A nanobody against the UPF0342 protein STH1710

The target was the UPF0342 protein STH1710 from Bacillota, possibly a single domain of it, with this sequence: MYDHAHSLARALKESQEYKSFQAAREKIKGKPAAEQMIADFHKRQMELQAEVLQGKELTQEQKEGLERLYNVLIQDLDIRDYLMAEQRLGTLLSDVYKIIGEAVDVDLPFTK

The starting binder was a nanobody with this sequence: EVQLVESGGGLVQAGGSLRLSCVASGISLSFFNVAWYRQPPGNERDWVATILGSITNYADSVKGRFTVSRDNAKNTLYLQMNSLEPEDTATYYCWDFFLRIWGQGTLVTVSS

Modelled complex:
């Protein structure tokens, strides 16, 4: 079992999605303002996602505020590349979790 | 219940056009961070296009032929597909990066 898990991990690290993410992360490295802006966006997104998971409807102000924050972030090309790469890697991982969950007939957090 | 529902698929001749729609139900979202993916028969899911806030990005294989857009008033994401080729045959899925959910897919078949 664990030999296959290590093989999967190696394949993920060799994927174009991961390589693009690593390249984009290196461009952000050493830019504290960019790192802070990305962290602030992730924190805000997680807060709003938690509200939706609790069954709450987001207000128009909350939706527009998150969109405005995102639009500010992507004005920096390095931040934009980072967010694009992060999202594509995240989708790849979600697909991997879905394959595993379907094979063992278990609902995993990222397959709904 | 939150769902994404794709529609607009069908059979089309090579060189033709289709417009796909993806509607969110159970929650009102602005689709500011969304993507289209496609899964050709017998193959893995491939990225097609992303809306990332105010910007759009496309896979090389569809640039100049496909256009992604959104209508927040209708809670709808669109994929306009022009100059269709047989290799565009696939089930097309929308993906919301905030909700981390897939739609059920809509089948596009491009005949020669």
């Amino acid at each position: 079992m664990y030999d296959h898990a290590h093989s999967l991990a190696r394949a993920l690290k060799e994927s174009q999605e991961y390589k693009s993410f690593q390249a984009a992360r290196e461009k952000i490295k050493g830019k504290p303002a960019a790192e802070q802006m990305i962290a602030d966006f992730h924190k805000r997104q997680m807060e709003l996602q938690a509200e939706v998971l609790q069954g709450k409807e987001l207000t128009q102000e909350q939706k527009e505020g998150l969109e405005r924050l995102y639009n500010v972030l992507i004005q920096d090309l390095d931040i934009r590349d980072y967010l694009m790469a992060e999202q594509r890697l995240g989708t790849l991982l979600s697909d991997v979790y879905k394959i595993i969950g379907e094979a063992v007939d278990v609902d995993l957090p990222f397959t709904k | 219940e939150v769902q994404l529902v794709e529609s607009g698929g069908g059979l089309v001749q090579a060189g033709g056009s289709l417009r796909l729609s993806c509607v969110a139900s159970g929650i009102s979202l602005s689709f500011f961070n969304v993507a289209w993916y496609r899964q050709p028969p017998g193959n893995e899911r491939d990225w097609v296009a992303t809306i990332l806030g105010s910007i759009t990005n496309y896979a090389d294989s569809v640039k100049g032929r496909f256009t992604v857009s959104r209508d927040n008033a209708k809670n709808t994401l669109y994929l306009q597909m022009n100059s269709l080729e047989p290799e565009d045959t696939a089930t097309y899925y929308c993906w919301d990066f905030f909700l981390r959910i897939w739609g059920q897919g809509t089948l596009v078949t491009v005949s020669s």

No binding was measured: every structure and effect described here is a prediction. Residues are numbered sequentially along each chain, not by an antibody scheme.

The nanobody lay across a largely helical surface. In CDR3, Phe98 nestled among target Gln45, Leu48, Gln49, Val52, Leu58 and Leu66, while Phe97 met target Gln87. CDR2 covered target Tyr70, Ile74, Arg80 and Met84 and hydrogen-bonded to Asn71, and CDR1 reached from target Val52 to Tyr70. The framework also took part, with its Arg45 and Arg70 forming salt bridges to target Asp95 and Glu67, respectively. Each mutant was made from, and compared with, the best design so far, called the template.

1. F98I greatly reduced predicted binding. In CDR3, Phe98 had filled the pocket lined by target Leu48, Val52, Leu58 and Leu66, with its backbone hydrogen-bonded to target Gln49. The mutant could not be placed reliably on the target. Isoleucine is hydrophobic but smaller and branched near the backbone, which suggests that the pocket needed the reach and flat shape of the ring.

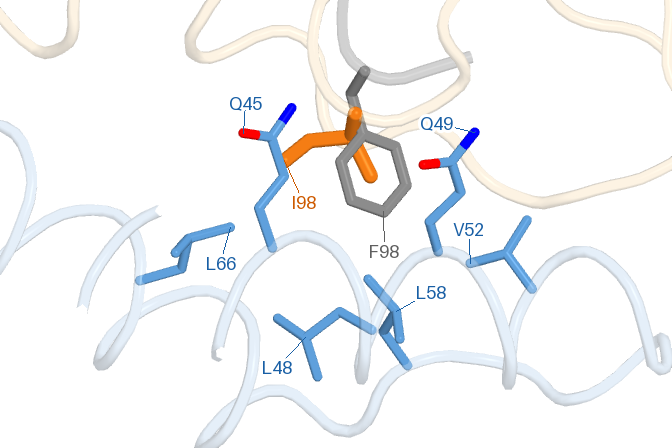
F98I beside target Leu48, Gln49, Val52 and Leu66, with the old side chain gray, the new one orange and target residues blue. These views use one predicted model apiece and draw its polar contacts as dashes; a bond that most other predictions lack is treated as absent in the text.

2. F32H/L52H was strongly disfavored by the calculation. Phe32 in CDR1 had rested against target Leu66, Glu67 and Tyr70, and Leu52 in CDR2 against target Tyr70, Ile74 and Met84. No dependable binding geometry emerged. Polar imidazoles may have suited these largely nonpolar contacts poorly, although the effects of the two could not be separated.

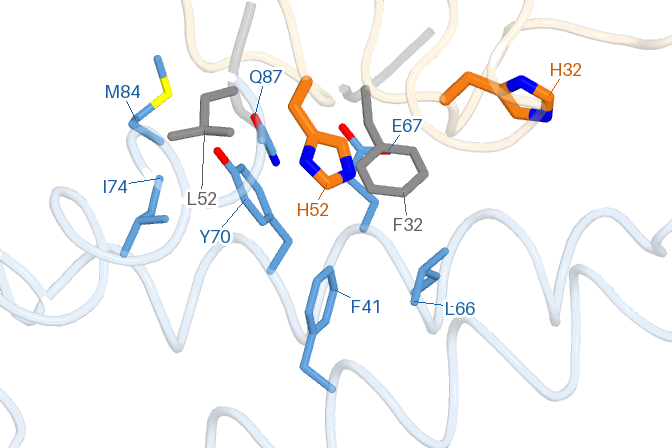
F32H/L52H with target Leu66, Glu67, Tyr70, Ile74 and Met84.

3. With S28D/I101P, predicted affinity was much lower. Ser28 in CDR1 had hydrogen-bonded to target Lys63 through side chain and backbone, and Ile101 in CDR3 had touched target Lys112. The mutant's placement was uncertain. Aspartate could in principle pair with lysine, whereas proline restricts the backbone and might have distorted CDR3, but either substitution could have been responsible.

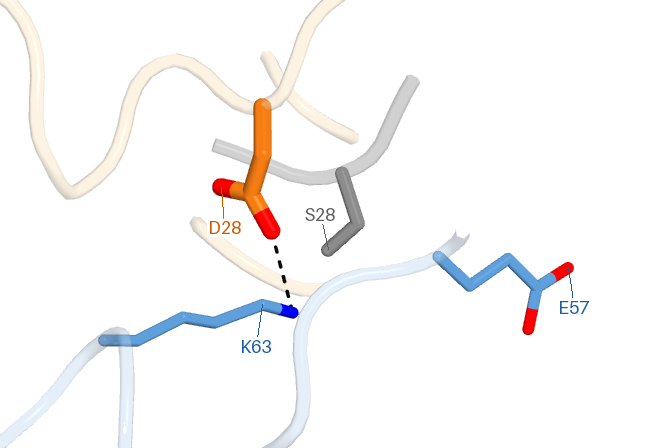
S28D near target Glu57 and Lys63.

4. N33G/T50S sharply reduced predicted binding. Asn33 in CDR1 had only grazed target Tyr70 and Gln87, while Thr50 in CDR2 lay against target Met84. The model gave no trustworthy complex. Both substitutions removed side-chain atoms, and glycine adds flexibility, so together they may have left the middle of the interface poorly supported.

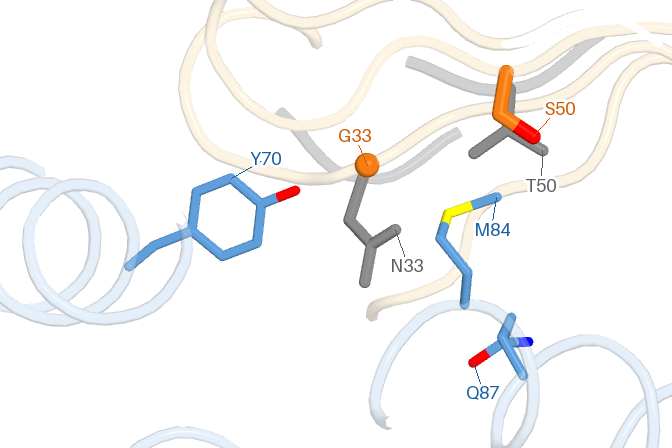
N33G/T50S with target Tyr70, Met84 and Gln87.

5. The calculation strongly disfavored S30K. Ser30 in CDR1 had made only marginal contact with target Glu67, yet the mutant found no well-defined position. Loss of so slight a contact does not explain this. One possibility is that a long, positive side chain was unwelcome near target Lys63, despite the acidic residues nearby.

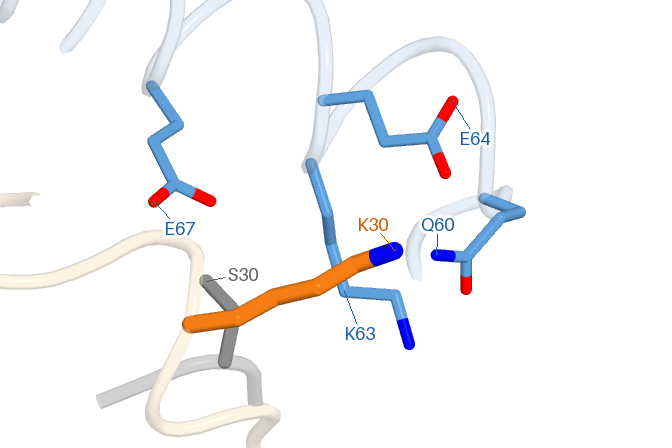
S30K, laid onto the template's pose, with target Gln60, Lys63, Glu64 and Glu67.

6. Predicted affinity was far lower for S54I. Ser54 in CDR2 had hydrogen-bonded to target Asn71 with both its hydroxyl and its backbone, and the mutant could not be docked with any certainty. Isoleucine's branching close to the main chain may have crowded this loop or obstructed the backbone bond.

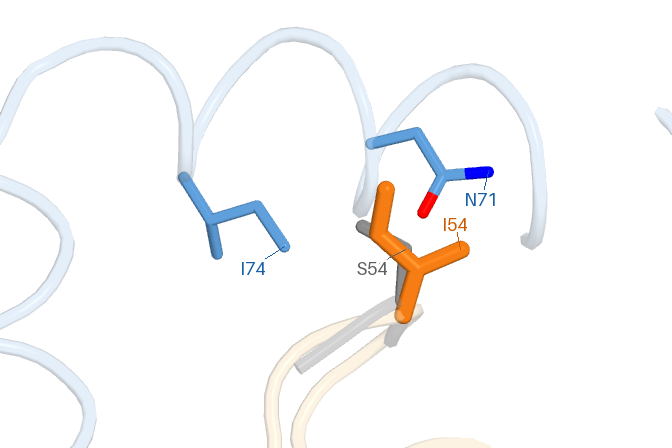
S54I beside target Asn71 and Ile74.

7. F98Y reduced predicted binding by a large margin. The substitution merely added a hydroxyl to the CDR3 ring held among target Leu48, Val52, Leu58 and Leu66, but no reliable arrangement remained. Aromatic character alone was evidently insufficient. The pocket probably lacked either room for the hydroxyl or a partner to replace the water it would shed.

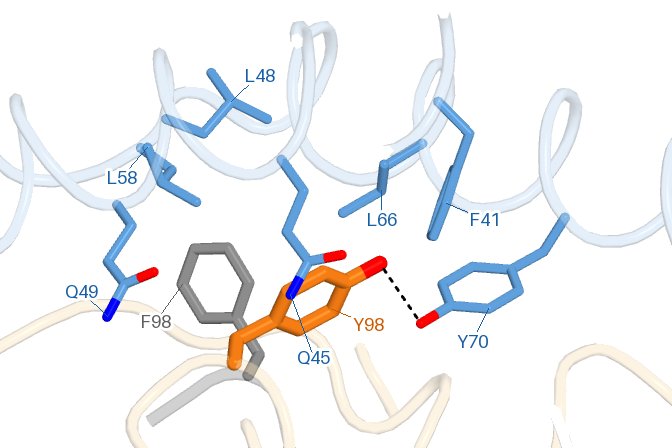
F98Y with target Phe41, Gln45, Leu48, Leu58, Leu66 and Tyr70.

8. N33M lowered predicted affinity. In place of Asn33's light touch on target Tyr70 and Gln87, the longer CDR1 side chain reached target Leu83. Binder Trp95 gained contact with target Gln87, and the Phe97 backbone bonded to target Gln45. However, hydrogen bonds from the binder's Ser54 backbone to target Asn71 and from Trp95 to target Thr91 disappeared. The extra nonpolar contact apparently did not repay these disturbances.

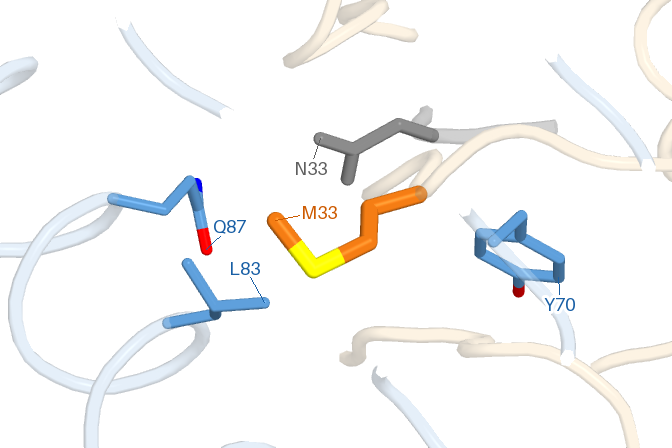
N33M with target Tyr70, Leu83 and Gln87.

9. I27W left predicted binding essentially unchanged. Ile27 in CDR1 had leaned on target Val52, whereas tryptophan lay against target Leu58. One hydrophobic contact seemed to have been traded for another, with no benefit from the added bulk. The template kept isoleucine.

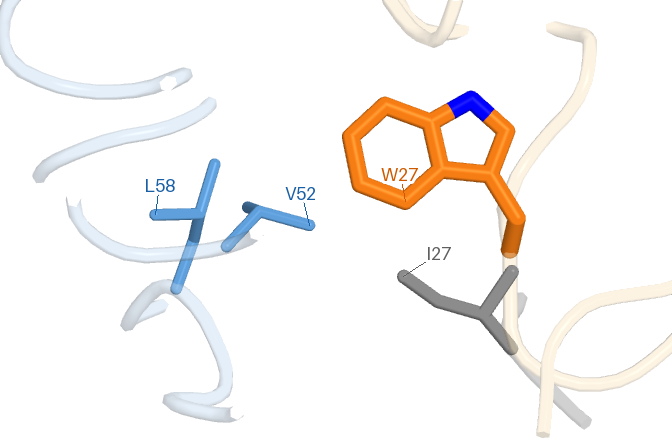
I27W with target Val52 and Leu58, the old binder laid onto the new pose.

10. For S54R, predicted affinity stayed about the same. Arginine in CDR2 lost the side-chain hydrogen bond to target Asn71 but preserved the backbone bond. In CDR1, Ile27 lost contact with target Val52 and Ser28 lost a hydrogen bond to target Lys63. The serine hydroxyl thus appeared dispensable, and the contrast with isoleucine suggested that a flexible, polar side chain was easier to accommodate. The substitution was not retained.

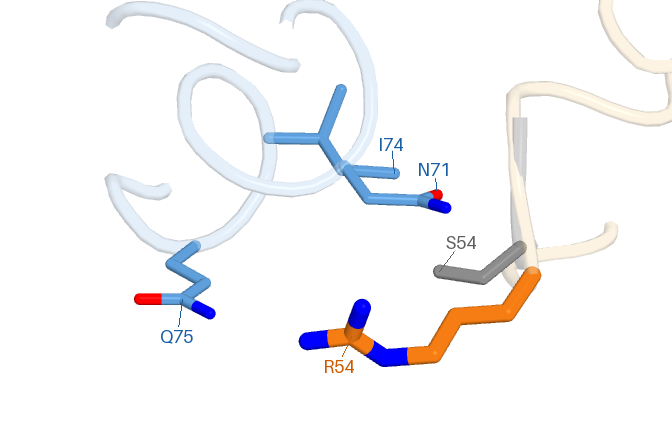
S54R beside target Asn71, Ile74 and Gln75.

11. S28R/L52E was disfavored by the calculation. Glu52 in CDR2 formed a salt bridge with target Arg80 and a hydrogen bond with Tyr70, but gave up leucine's contacts with target Ile74 and Met84. Arg28 in CDR1 only brushed target Gln60 and Lys63, where serine had hydrogen-bonded to the lysine. The binder shifted, gaining contacts with target Lys63 and Gln87 while losing those from Ile27 to target Val52, Phe32 to target Leu66 and the Ser54 backbone to target Asn71. The new salt bridge seemingly could not offset the combined losses.

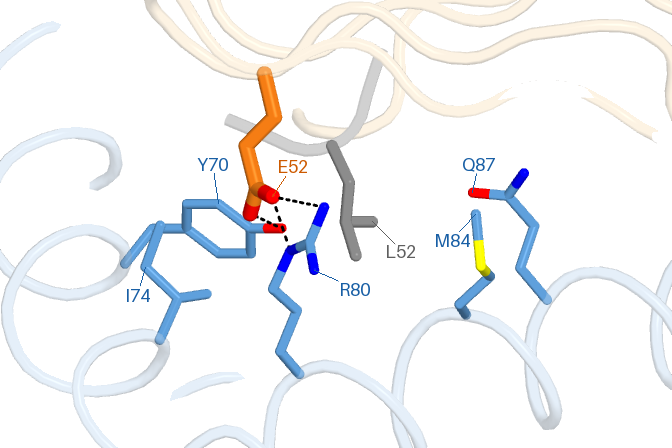
L52E with target Tyr70, Ile74, Arg80 and Met84.

12. Predicted binding fell steeply with L52Y/I55T. These CDR2 residues had shared target Ile74, with Leu52 also meeting target Tyr70 and Met84, and Ile55 meeting target Arg80. The mutant's orientation was unresolved. A bulkier residue at one position and a smaller, more polar one at the other may have spoiled a close hydrophobic fit, though neither was tested alone.

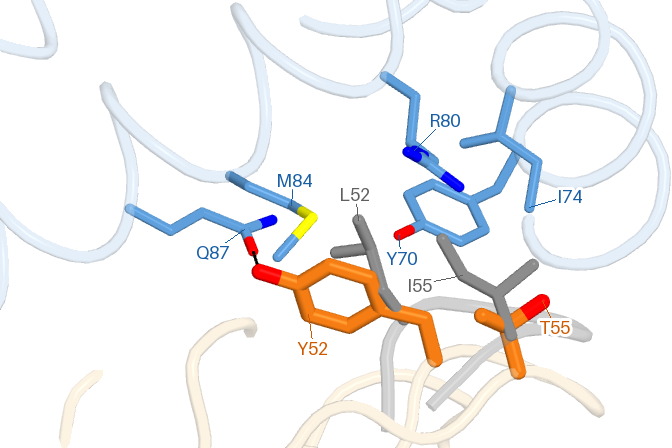
L52Y/I55T with target Tyr70, Ile74, Arg80 and Met84.

13. L29I improved predicted binding. Leu29 in CDR1 had scarcely reached target Lys63, and isoleucine made no persistent target contact. The binder's Ser28 lost its backbone bond to target Lys63, while its Arg45 no longer lay near the like-charged target Lys98. Relief of that repulsion or a change in loop shape might have helped, but the contacts offered no clear explanation. This mutant became the template.

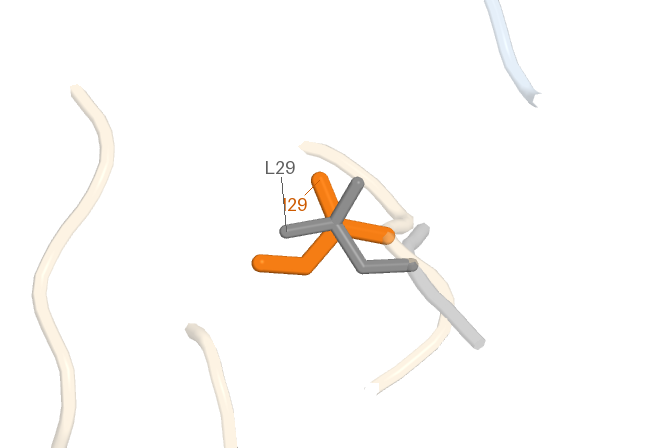
L29I, with the old binder laid onto the new pose and no target residue close enough to be drawn.

14. F32A was favored by the calculation. In the current template, Phe32 of CDR1 lay against target Lys63, Leu66 and Glu67, whereas alanine touched target Glu67 and Tyr70. The large ring was therefore not required, and a methyl group may have let the loop settle more comfortably against the helix. F32A was carried forward alongside L29I.

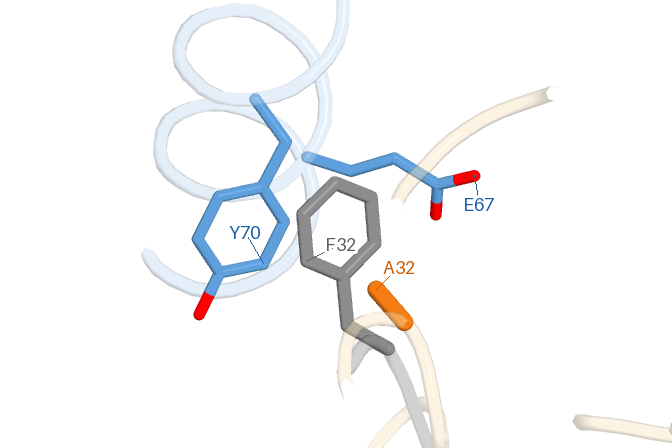
F32A with target Glu67 and Tyr70, the old binder laid onto the new pose.

15. G53H/F98Q gave a much lower predicted affinity. Gly53 in CDR2 had skimmed target Glu67, Tyr70 and Asn71, and Phe98 in CDR3 still occupied its leucine-lined pocket. No credible complex was obtained. Burying a polar amide in place of the ring was a likely cost, given the earlier substitutions there, but histidine might also have crowded the site that glycine had occupied.

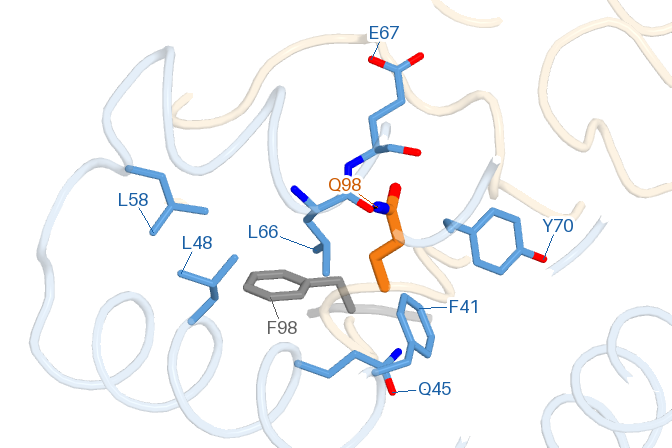
F98Q with target Phe41, Gln45, Leu48, Leu58 and Leu66.

16. Predicted affinity was higher for S30D/V34S, both in CDR1. Ser30 had lightly touched target Lys63 and Glu67; aspartate rested against the lysine, although it also brought its charge near the glutamate. Neither valine nor serine at position 34 made a lasting target contact. An acidic group beside target Lys63 would fit the earlier result with S30K, but an indirect effect of Ser34 could not be excluded. Both substitutions entered the template.

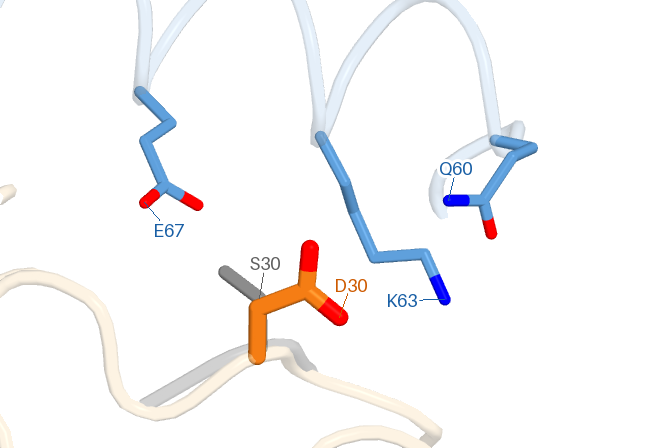
S30D with target Gln60, Lys63 and Glu67.

17. F98E was heavily disfavored by the calculation. The CDR3 ring that had contacted target Leu48, Val52, Leu58 and Leu66 gave way to a carboxylate, and the mutant had no dependable binding mode. Stripping water from a charged group in so nonpolar a pocket would be costly, as would losing the ring's close fit.

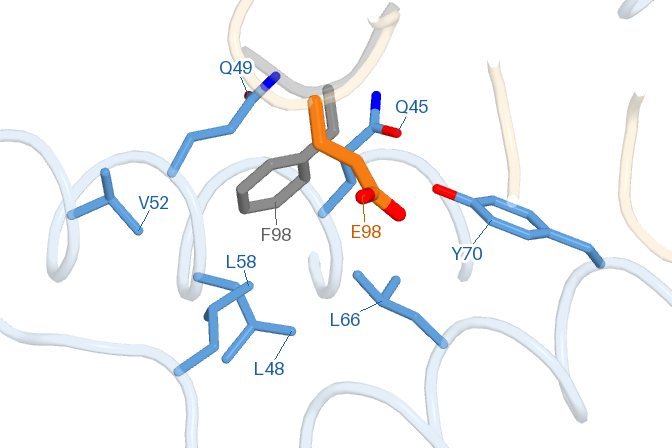
F98E, laid onto the template's pose, with target Gln45, Leu48, Val52, Leu58 and Leu66.

18. N33K greatly reduced predicted binding. In this template, Asn33 of CDR1 lay against target Tyr70 and hydrogen-bonded to Gln87. Lysine instead bonded to target Gln45, and the binder shifted. New contacts formed with target Lys63, Met84 and Gln87, but Ile27 left target Val52 and Ser28 lost its bond to target Lys63. As with methionine, a longer side chain seemed to find a different partner at the expense of the surrounding fit.

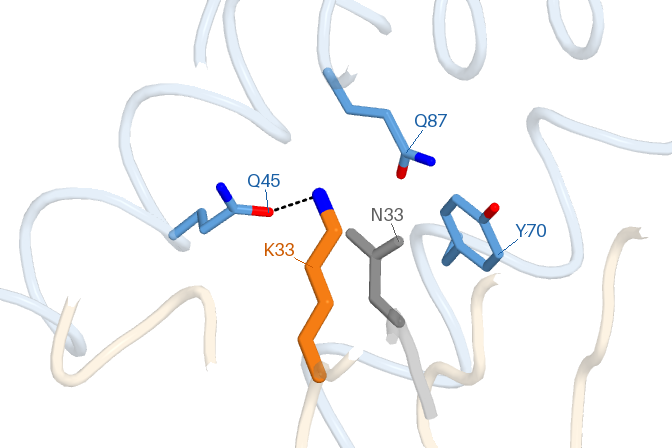
N33K with target Gln45, Tyr70 and Gln87.

The best design overall was mutant 16, carrying L29I/S30D/F32A/V34S. Its predicted binding was greatly improved over the start, and its interface was modelled with confidence. Its sequence was: EVQLVESGGGLVQAGGSLRLSCVASGISIDFANSAWYRQPPGNERDWVATILGSITNYADSVKGRFTVSRDNAKNTLYLQMNSLEPEDTATYYCWDFFLRIWGQGTLVTVSS

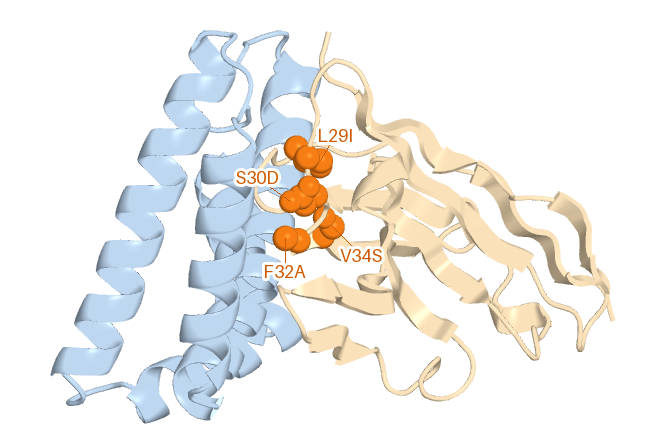
The final complex, with the target pale blue, the binder pale orange and side chains that differ from the start shown as orange spheres.

Against this target, the predictions favored above all a phenylalanine at binder position 98, in the pocket of target Leu48, Val52, Leu58 and Leu66. Isoleucine, tyrosine and glutamate were each strongly disfavored there, as was a double mutant containing glutamine. They also favored keeping Leu52 and Ile55 over the patch around target Tyr70, Ile74 and Met84, although that evidence came only from double mutants. A compact, polar Asn33 suited target Tyr70 and Gln87 better than methionine or lysine. Position 54 accepted serine or arginine, both preserving the backbone bond to target Asn71, but not isoleucine. The framework's Arg70 salt bridge to target Glu67 and tryptophan contacts with target Arg88, Thr91 and Asp95 persisted but were not tested.

All the retained substitutions lay in CDR1. There the calculation favored isoleucine at 29, a small alanine at 32, and aspartate at 30 together with serine at 34, while position 27 took either isoleucine or tryptophan. The choices it most clearly argued against were replacing Phe98, placing lysine at 30, putting isoleucine at 54 and lengthening the side chain at 33.